# Editing a minibinder against a DUF1273 protein

The target is a DUF1273 domain-containing protein from Oscillospiraceae: MYKFFLDITIKTGYNMLTTISKGREIMKCGFIGHRDSVGIEREIYVCISELMKKGVNEFYSGGMGNFDKMCERTVKKLNGKIIFVPYNTKQVKLIDKLWYDDIVYPFSNKEYSKYDIPNRNKWLVDNSDVLICHVYKNGGAKNTLIYAEKKNKKIFYI

The starting design is a 64-residue minibinder: MLEKLKKQDDAEFEAFLQKKLSGEDAKDLFAQFKKIKAGKEDEVDDDFQYLLETILKELLMEKQ

Predicted starting complex, target first:
């Protein structure tokens, strides 16, 4: 616990605990991670439970892979709200709607575009007050993390 | 789904991509699909691979 929070503070250049304490408003948290992430449920649990204690109760998920799913399960266990963010309106036909508490559509397009997923990821970052990430290799998650860092978002690194 | 992409008929998938995307996007995504079939999936952006897998799921659902 203590080492984890110290590492987050040093890496971001902000005191994340102080910032969260000042903002006792309902905030949104987004997820950035790989499709094939495994074995970090305890780290996710610690992170999400601390965020919820600070008033972060709504979580955006793209629903695309193991990291998103581990985060979604944790939020559900802790009685938070998971909000699905589709990259295309057709994606809604492919999900279990009863699993999600809400759906927020960043785009109204019904046709696929090759940039659908990167554009959704950018929207998710822009509309999240804080982010949790588990990124250890190149790909869409890394590109999303770089975007979030350029925007000076508050990021928990797991 | 990666293995299903590698086994998917090229002409059938190309036609389906043309039906579901603009001509330019369909061409670009089909080129990525061909890289996957050649065993070069490490050269393919994982967002493009995910989108290809999603579109393949739609094709397979329509055939059922």
């Amino acid at each position: 616990m203590y080492k984890f929070f110290l590492d987050i503070t040093i890496k971001t250049g902000y005191n994340m605990l102080t910032t969260i304490s000042k903002g006792r408003e309902i905030m949104k948290c987004g997820f950035i991670g790989h499709r094939d992430s495994v074995g970090i449920e305890r780290e996710i649990y610690v992170c999400i439970s601390e965020l919820m204690k600070k008033g972060v109760n709504e979580f955006y998920s793209g629903g695309m892979g193991n990291f998103d799913k581990m985060c979604e399960r944790t939020v559900k266990k802790l009685n938070g709200k998971i909000i699905f963010v589709p990259y295309n309106t057709k994606q809604v036909k492919l999900i279990d709607k009863l699993w999600y508490d809400d759906i927020v559509y960043p785009f109204s397009n019904k046709e696929y575009s090759k940039y659908d997923i990167p554009n959704r990821n950018k929207w998710l970052v822009d509309n999240s007050d804080v982010l949790i990430c588990h990124v250890y290799k190149n790909g869409g998650a890394k590109n999303t993390l770089i975007y979030a860092e350029k925007k000076n978002k508050k990021i928990f690194y797991i | 789904m990666l293995e299903k992409l590698k086994k998917q008929d090229d002409a059938e998938f190309e036609a389906f991509l043309q039906k579901k995307l603009s001509g330019e996007d369909a061409k670009d995504l089909f080129a990525q699909f061909k890289k996957i079939k050649a065993g070069k999936e490490d050269e393919v952006d994982d967002d493009f691979q995910y989108l290809l897998e999603t579109i393949l799921k739609e094709l397979l659902m329509e055939k059922q």

The target site combines loop residues, including Arg35, Met64, Tyr87, Tyr112 and Lys114, with helical ones such as Leu94 and Ile117. The binder meets it mostly through helix 4, with further contacts from helices 2 and 3 and the loop between them.

All structures and binding effects here are computed, not measured in a laboratory. Every edit is to the binder, and each variant is compared with the baseline, the best design up to that point.

## T54D

What happens when Thr54, in helix 4, becomes aspartate? The result is a predicted gain. Asp54 keeps the hydrogen bond to the target's Tyr87 and adds packing against both Tyr87 and Leu94, although binder Tyr50 loses touch with Tyr87. A carboxylate is a good acceptor for a tyrosine hydroxyl, which may explain the benefit. T54D joins the baseline.

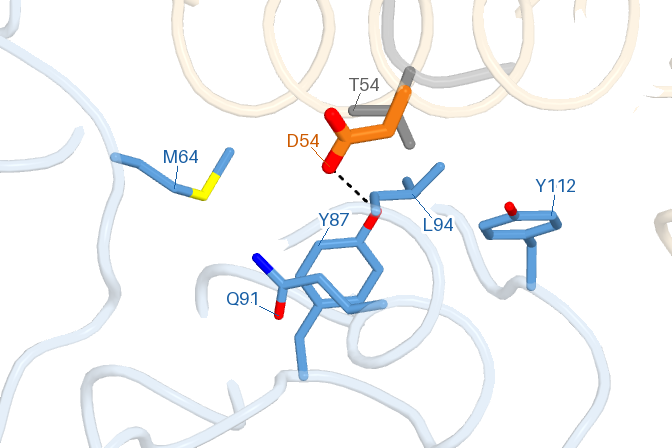
T54D near Tyr87 and Leu94, with the old side chain in gray, the new one in orange and target residues in blue. Throughout, dashed lines are the polar contacts of just the one model drawn; some don't hold up in repeat predictions, and the text doesn't count them.

## Y50N

How does asparagine fare in place of Tyr50, a turn earlier? It ranks about the same. The tyrosine packs against target Arg35 and Met64, while asparagine keeps the Met64 contact and hydrogen-bonds to Arg35. The polar bond perhaps makes up for the missing ring. Tyr50 stays.

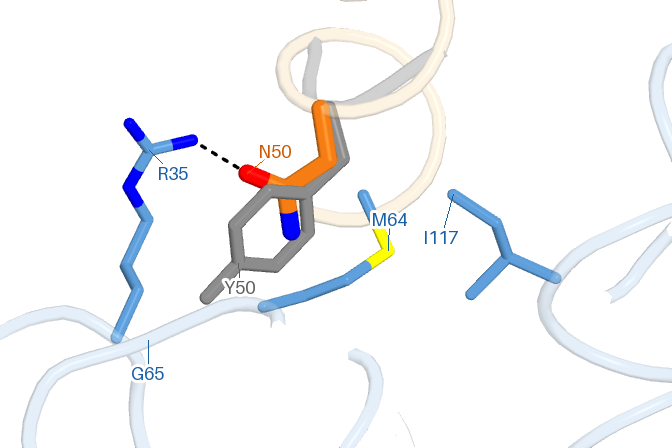
Y50N with target Arg35 and Met64.

## D47W and D54F

What do two aromatics in helix 4 do? Predicted binding is essentially unchanged. Trp47 retains contact with target Ile117 and Pro118 and reaches Gly140 and Asn143. Phe54 spreads across Tyr87, Lys90, Gln91, Leu94 and Tyr112, but cannot form the hydrogen bond to Tyr87. The extra packing may only offset that loss, and neither edit is kept.

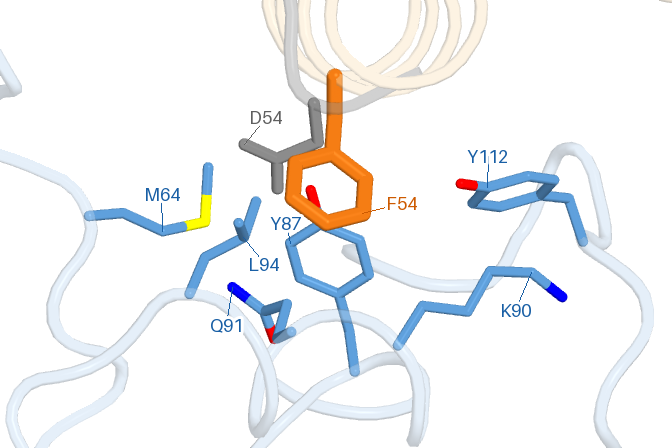
D54F among target Tyr87, Lys90, Gln91, Leu94 and Tyr112.

## L21F and S22N

What about L21F and S22N, in the loop after helix 2? This variant is predicted to bind more tightly. Phe21 lies against target Tyr112 and Ser113, as leucine does, and neither serine nor asparagine at 22 makes a lasting contact. Binder Leu51 loses Tyr112, and Glu58 loses a salt bridge to target Lys90. A ring may fit Tyr112 better, though this pair alone cannot assign credit. Both edits carry forward.

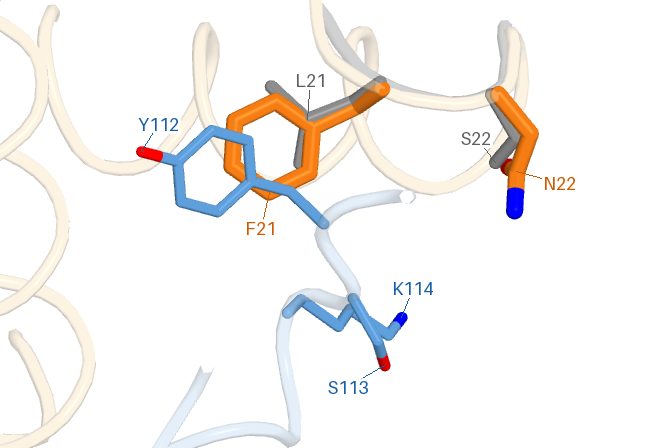
L21F and S22N beside target Tyr112, Ser113 and Lys114.

## D45E

Does lengthening the acid in the loop before helix 4 matter? D45E brings no appreciable predicted change. Asp45 only grazes target Asn143, and glutamate finds no regular partner, so the position seems peripheral. The baseline stands.

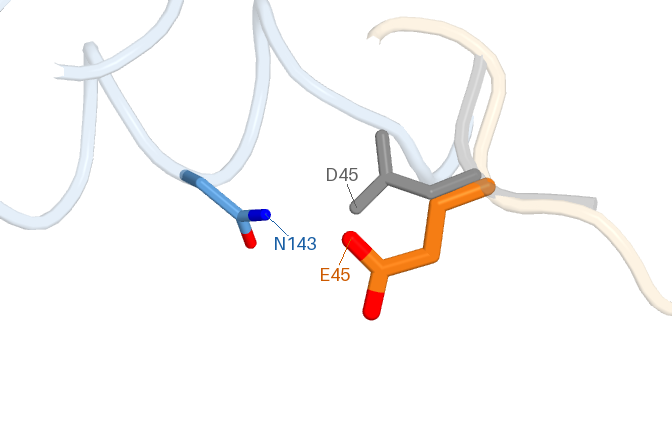
D45E near target Asn143.

## D46V and E58Q

What follows from removing two acids from helix 4? The variant ranks far worse and is dropped. In the baseline, Asp46 rests on target Gly139 and hydrogen-bonds to the Gly140 backbone, while Glu58 hydrogen-bonds to Tyr112. Valine's side chain cannot make such a bond, and glutamine is uncharged. Either could matter, but the model cannot place this binder reliably, so its new contacts are unknown.

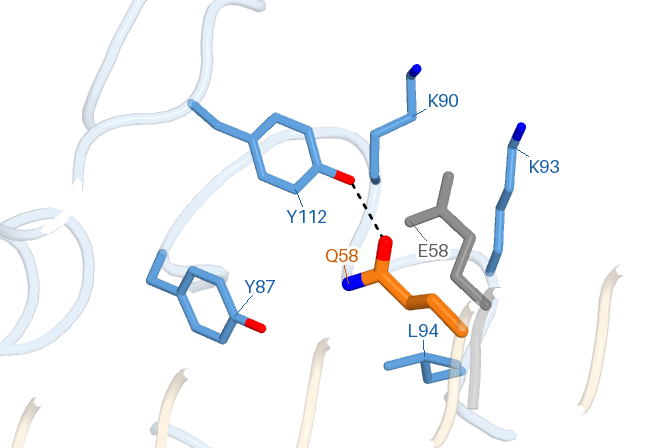
E58Q with target Lys90, Lys93, Leu94 and Tyr112.

## Y50E and I55F

How do glutamate at 50 and phenylalanine at 55 work together? They give a predicted loss. Glu50 touches target Arg35 and Ile117 but gives up Met64, with no salt bridge in return. Phe55 keeps isoleucine's contact with Tyr112 and adds Lys90, while binder Glu58 loses its hydrogen bond to Tyr112. The ring may disturb that neighboring bond. Neither edit is retained.

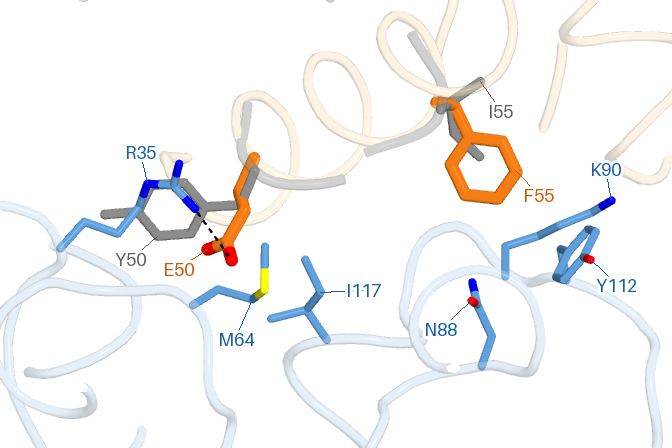
Y50E and I55F with target Arg35, Met64, Lys90, Tyr112 and Ile117.

## L29D and I55Y

What if Leu29, in helix 3, becomes aspartate and Ile55 becomes tyrosine? The pair is predicted to bind far worse and is discarded. The original residues pack against target Lys114 and Tyr112, respectively, and the variant has no dependable modelled position. Losing nonpolar cover on the lysine, crowding Tyr112, or both could be responsible.

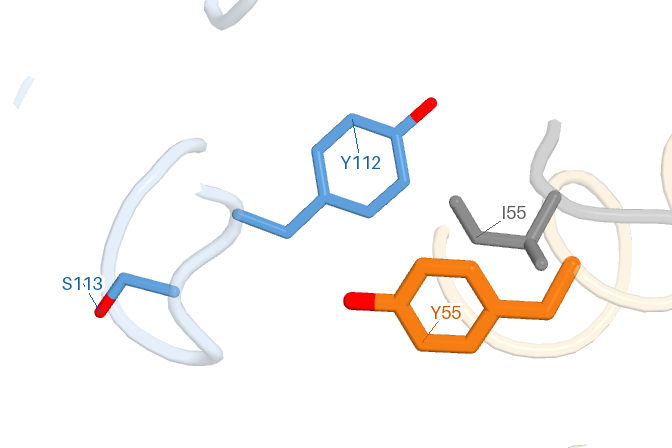
I55Y beside target Tyr112 and Ser113.

## D54Y and I55V

What comes of enlarging position 54 while shrinking 55? The predicted loss is large. Tyr54 packs against target Met64, Tyr87 and Leu94 but lacks the hydrogen bond to Tyr87, and the shorter Val55 falls away from Tyr112. Since a ring at 54 is tolerated in the D47W and D54F pair, the lost Tyr112 contact may contribute. The baseline is unchanged.

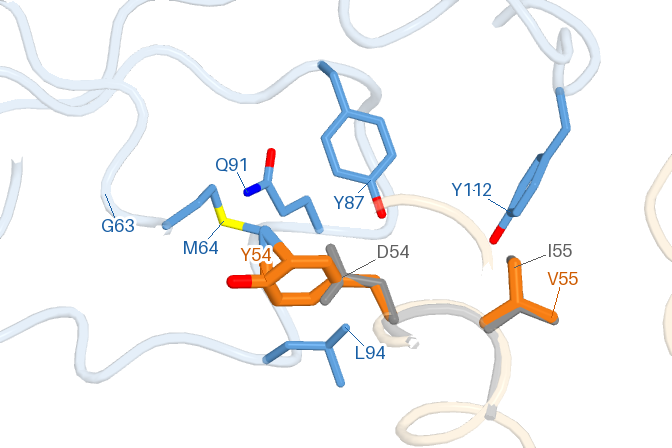
D54Y and I55V with target Met64, Tyr87, Leu94 and Tyr112.

## D47A and Y50E

How does Y50E do when paired with D47A? This variant is predicted to bind much more weakly and is set aside. Ala47 holds target Ile117 but loses Pro118. Glu50 touches Arg35, Met64 and Ile117, again without a salt bridge. These modest shifts do not explain so large a drop, although a charge beside nonpolar Met64 and Ile117 may be costly.

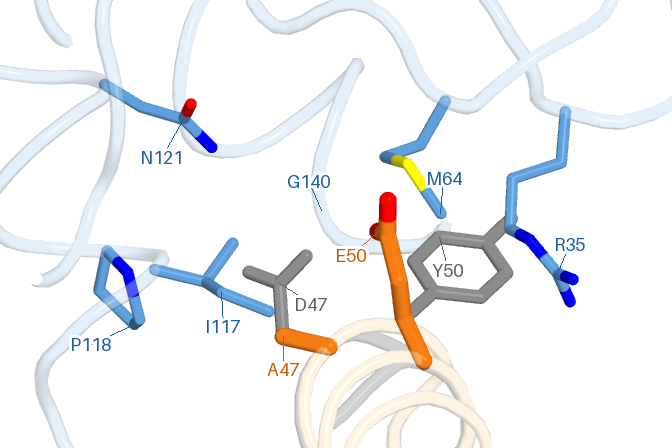
Y50E and D47A with target Arg35, Met64, Ile117 and Pro118.

## D28N

What happens when Asp28, in helix 3, becomes its neutral amide? D28N ranks worse. The salt bridge to target Lys114 gives way to simple packing, and binder Lys20 sits near the like-charged target Lys93. As the side chain's shape hardly changes, the negative charge is probably what counts. Asp28 stays.

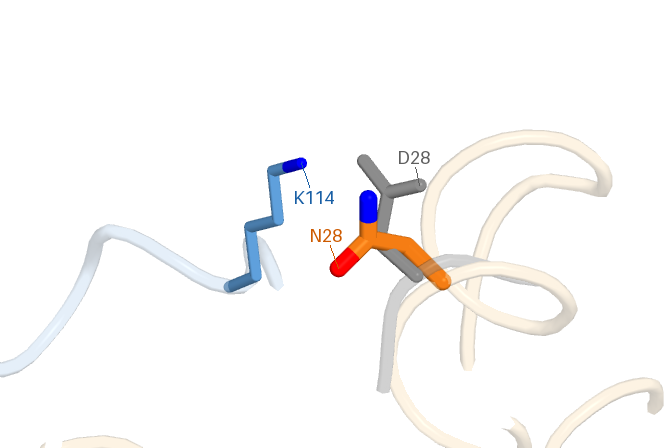
D28N beside target Lys114.

## D47N and I55M

And asparagine at 47 with methionine at 55? Together they are predicted to bind better. Asn47 keeps the contacts with target Ile117 and Pro118, Met55 keeps Tyr112, and binder Glu58 gains packing against Leu94 and Tyr112. A neutral amide may suit its nonpolar neighbors, and flexible methionine may let Glu58 settle, but the effects cannot be separated. Both edits enter the baseline.

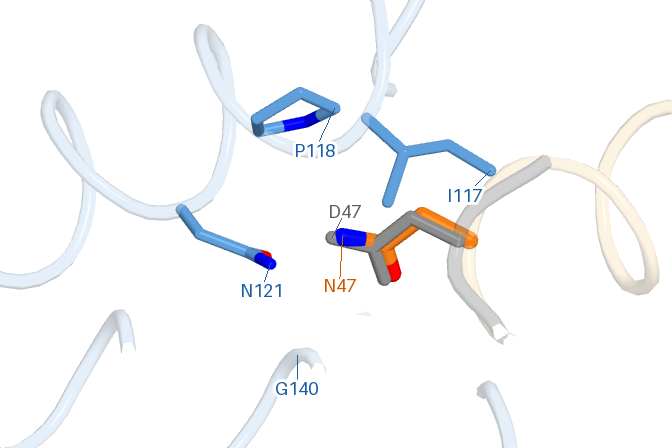
D47N near target Ile117 and Pro118.

## L51T

How does threonine compare with leucine at 51, in helix 4? It is predicted to bind more weakly. Leu51 spans target Tyr87 and Lys114, whereas threonine loses both and only brushes Ile117. It is probably too short and polar for this gap, so Leu51 remains.

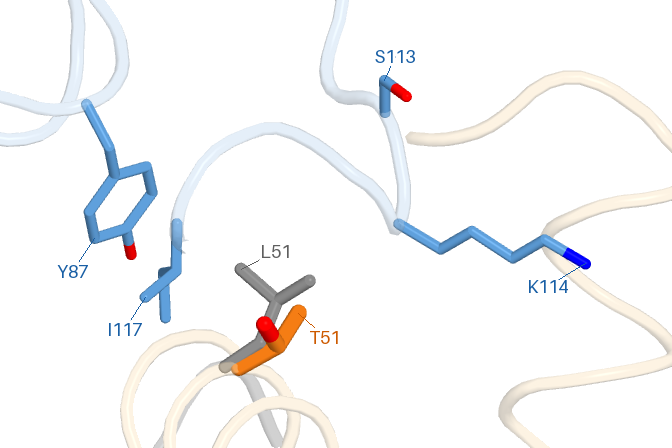
L51T among target Tyr87, Lys114 and Ile117.

## D54I and M55F

What about isoleucine at 54 and phenylalanine at 55? The variant ranks far worse and goes no further. Ile54 trades the Tyr87 hydrogen bond and Leu94 contact for packing on target Lys90. Phe55 touches Lys90 and Tyr112. Binder Glu58 gains a salt bridge to Lys90 but loses Leu94 and Tyr112, hydrogen bond included. That bond thus disappears in both Phe55 variants, suggesting that the ring displaces it.

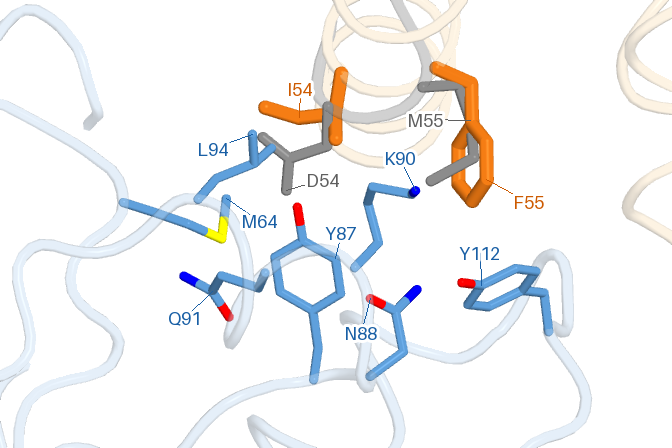
D54I and M55F with target Tyr87, Lys90, Leu94 and Tyr112.

## F21L

What does returning position 21 to leucine do, with Asn22 left in place? It brings a predicted loss. Leucine still touches target Tyr112 and Ser113, but binder Lys20 loses Tyr112, and Leu29 and Leu51 both lose Lys114. This single edit shows that the predictions favor Phe21, perhaps because it seats the surrounding residues. It is retained.

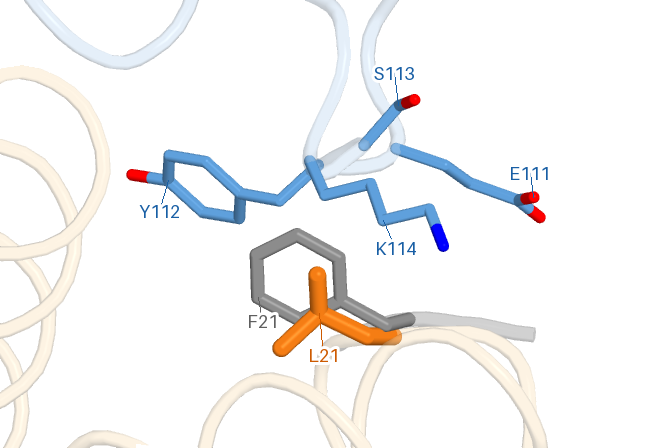
F21L against target Tyr112, Ser113 and Lys114.

## F21M and L29D

How does methionine at 21 fare alongside aspartate at 29? Binding is predicted to be far weaker. Met21 keeps target Tyr112 and Ser113, but Asp29 hardly reaches Lys114. Binder Asp25 loses its packing and backbone hydrogen bond there, and Asp28 loses its salt bridge. Despite new Tyr112 contacts from binder Lys20 and Leu51, the loosened hold on Lys114 is a likely cost. Neither edit is adopted.

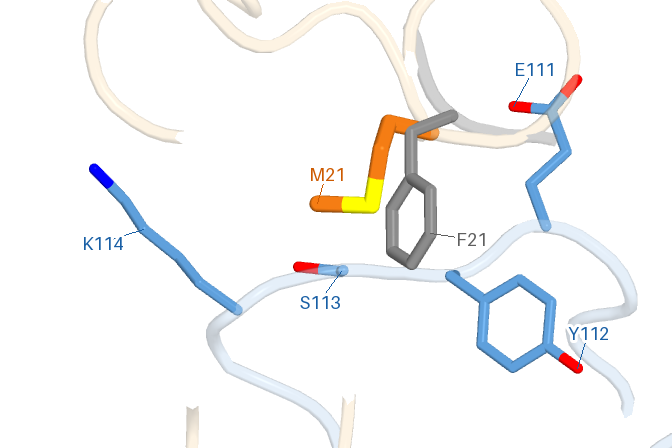
F21M with target Tyr112, Ser113 and Lys114.

## D54S and E58S

What happens with serines at 54 and 58? A large predicted loss follows. Ser54 barely reaches target Tyr87, giving up the hydrogen bond and Leu94. Ser58 only skims Leu94, losing the Lys93 salt bridge and all contact with Tyr112. Serine seems too short to stand in for these acids, and both are kept.

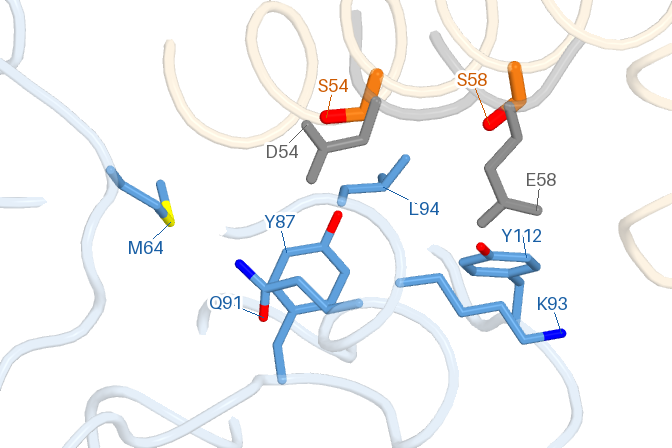
E58S and D54S with target Tyr87, Lys93, Leu94 and Tyr112.

## L51I

How does leucine's isomer do at 51? L51I ranks worse. Isoleucine keeps target Lys114 but exchanges Tyr87 for Ile117. Threonine also branches next to the backbone and also misses Tyr87, so shape appears to matter beyond hydrophobicity. Leu51 stays.

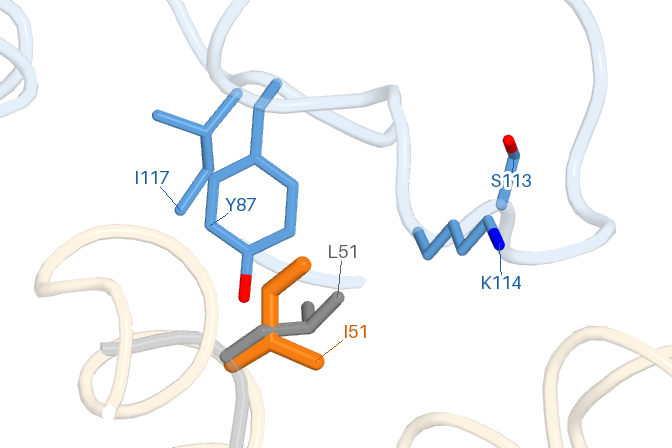
L51I among target Tyr87, Lys114 and Ile117.

## The final design

The best design overall carries L21F, S22N, D47N, T54D and I55M: MLEKLKKQDDAEFEAFLQKKFNGEDAKDLFAQFKKIKAGKEDEVDDNFQYLLEDMLKELLMEKQ

It ranks far better than the start, and its interface is predicted with confidence.

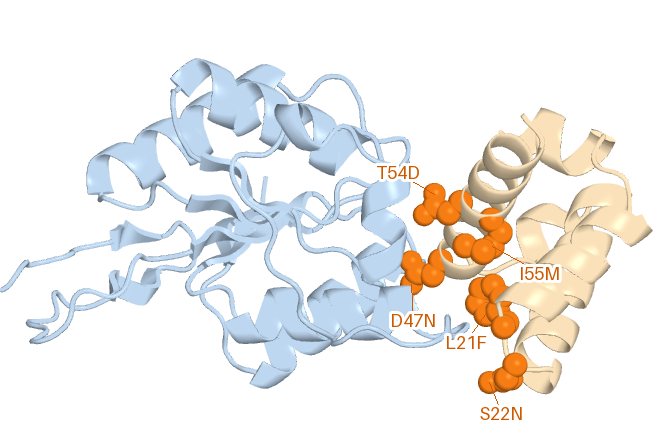
The final complex, with the target in pale blue, the binder in pale orange and side chains that differ from the start as orange spheres.

## What this target wants

The predictions favor a binder that surrounds target Lys114 and Tyr112. At Lys114, that means a negative charge at binder position 28, Asp25 bonded to the backbone, and nonpolar packing from Leu29, Phe48 and Leu51. At Tyr112, they favor phenylalanine at 21, with methionine at 55 and a hydrogen-bonding glutamate at 58 that also pairs with Lys93.

Target Tyr87 is best served by leucine at 51 and aspartate at 54. Further along, the favored design has binder Asp46 bonded to the Gly140 backbone, Asn47 on Ile117 and Pro118, and Glu53 paired with Arg35. Position 50 accepts tyrosine or asparagine, and 45 either acid. The preferences at 29, 46, 47, 55 and 58 rest on paired edits, while 25, 48 and 53 are never varied.

The predictions argue against neutralizing Asp28, returning 21 to leucine, or putting threonine or isoleucine at 51. Less certainly, they disfavor acids at 29 or 50, rings or valine at 55, and stripping the acids from 46, 54 or 58. Added bulk and extra contacts do not by themselves bring a predicted gain.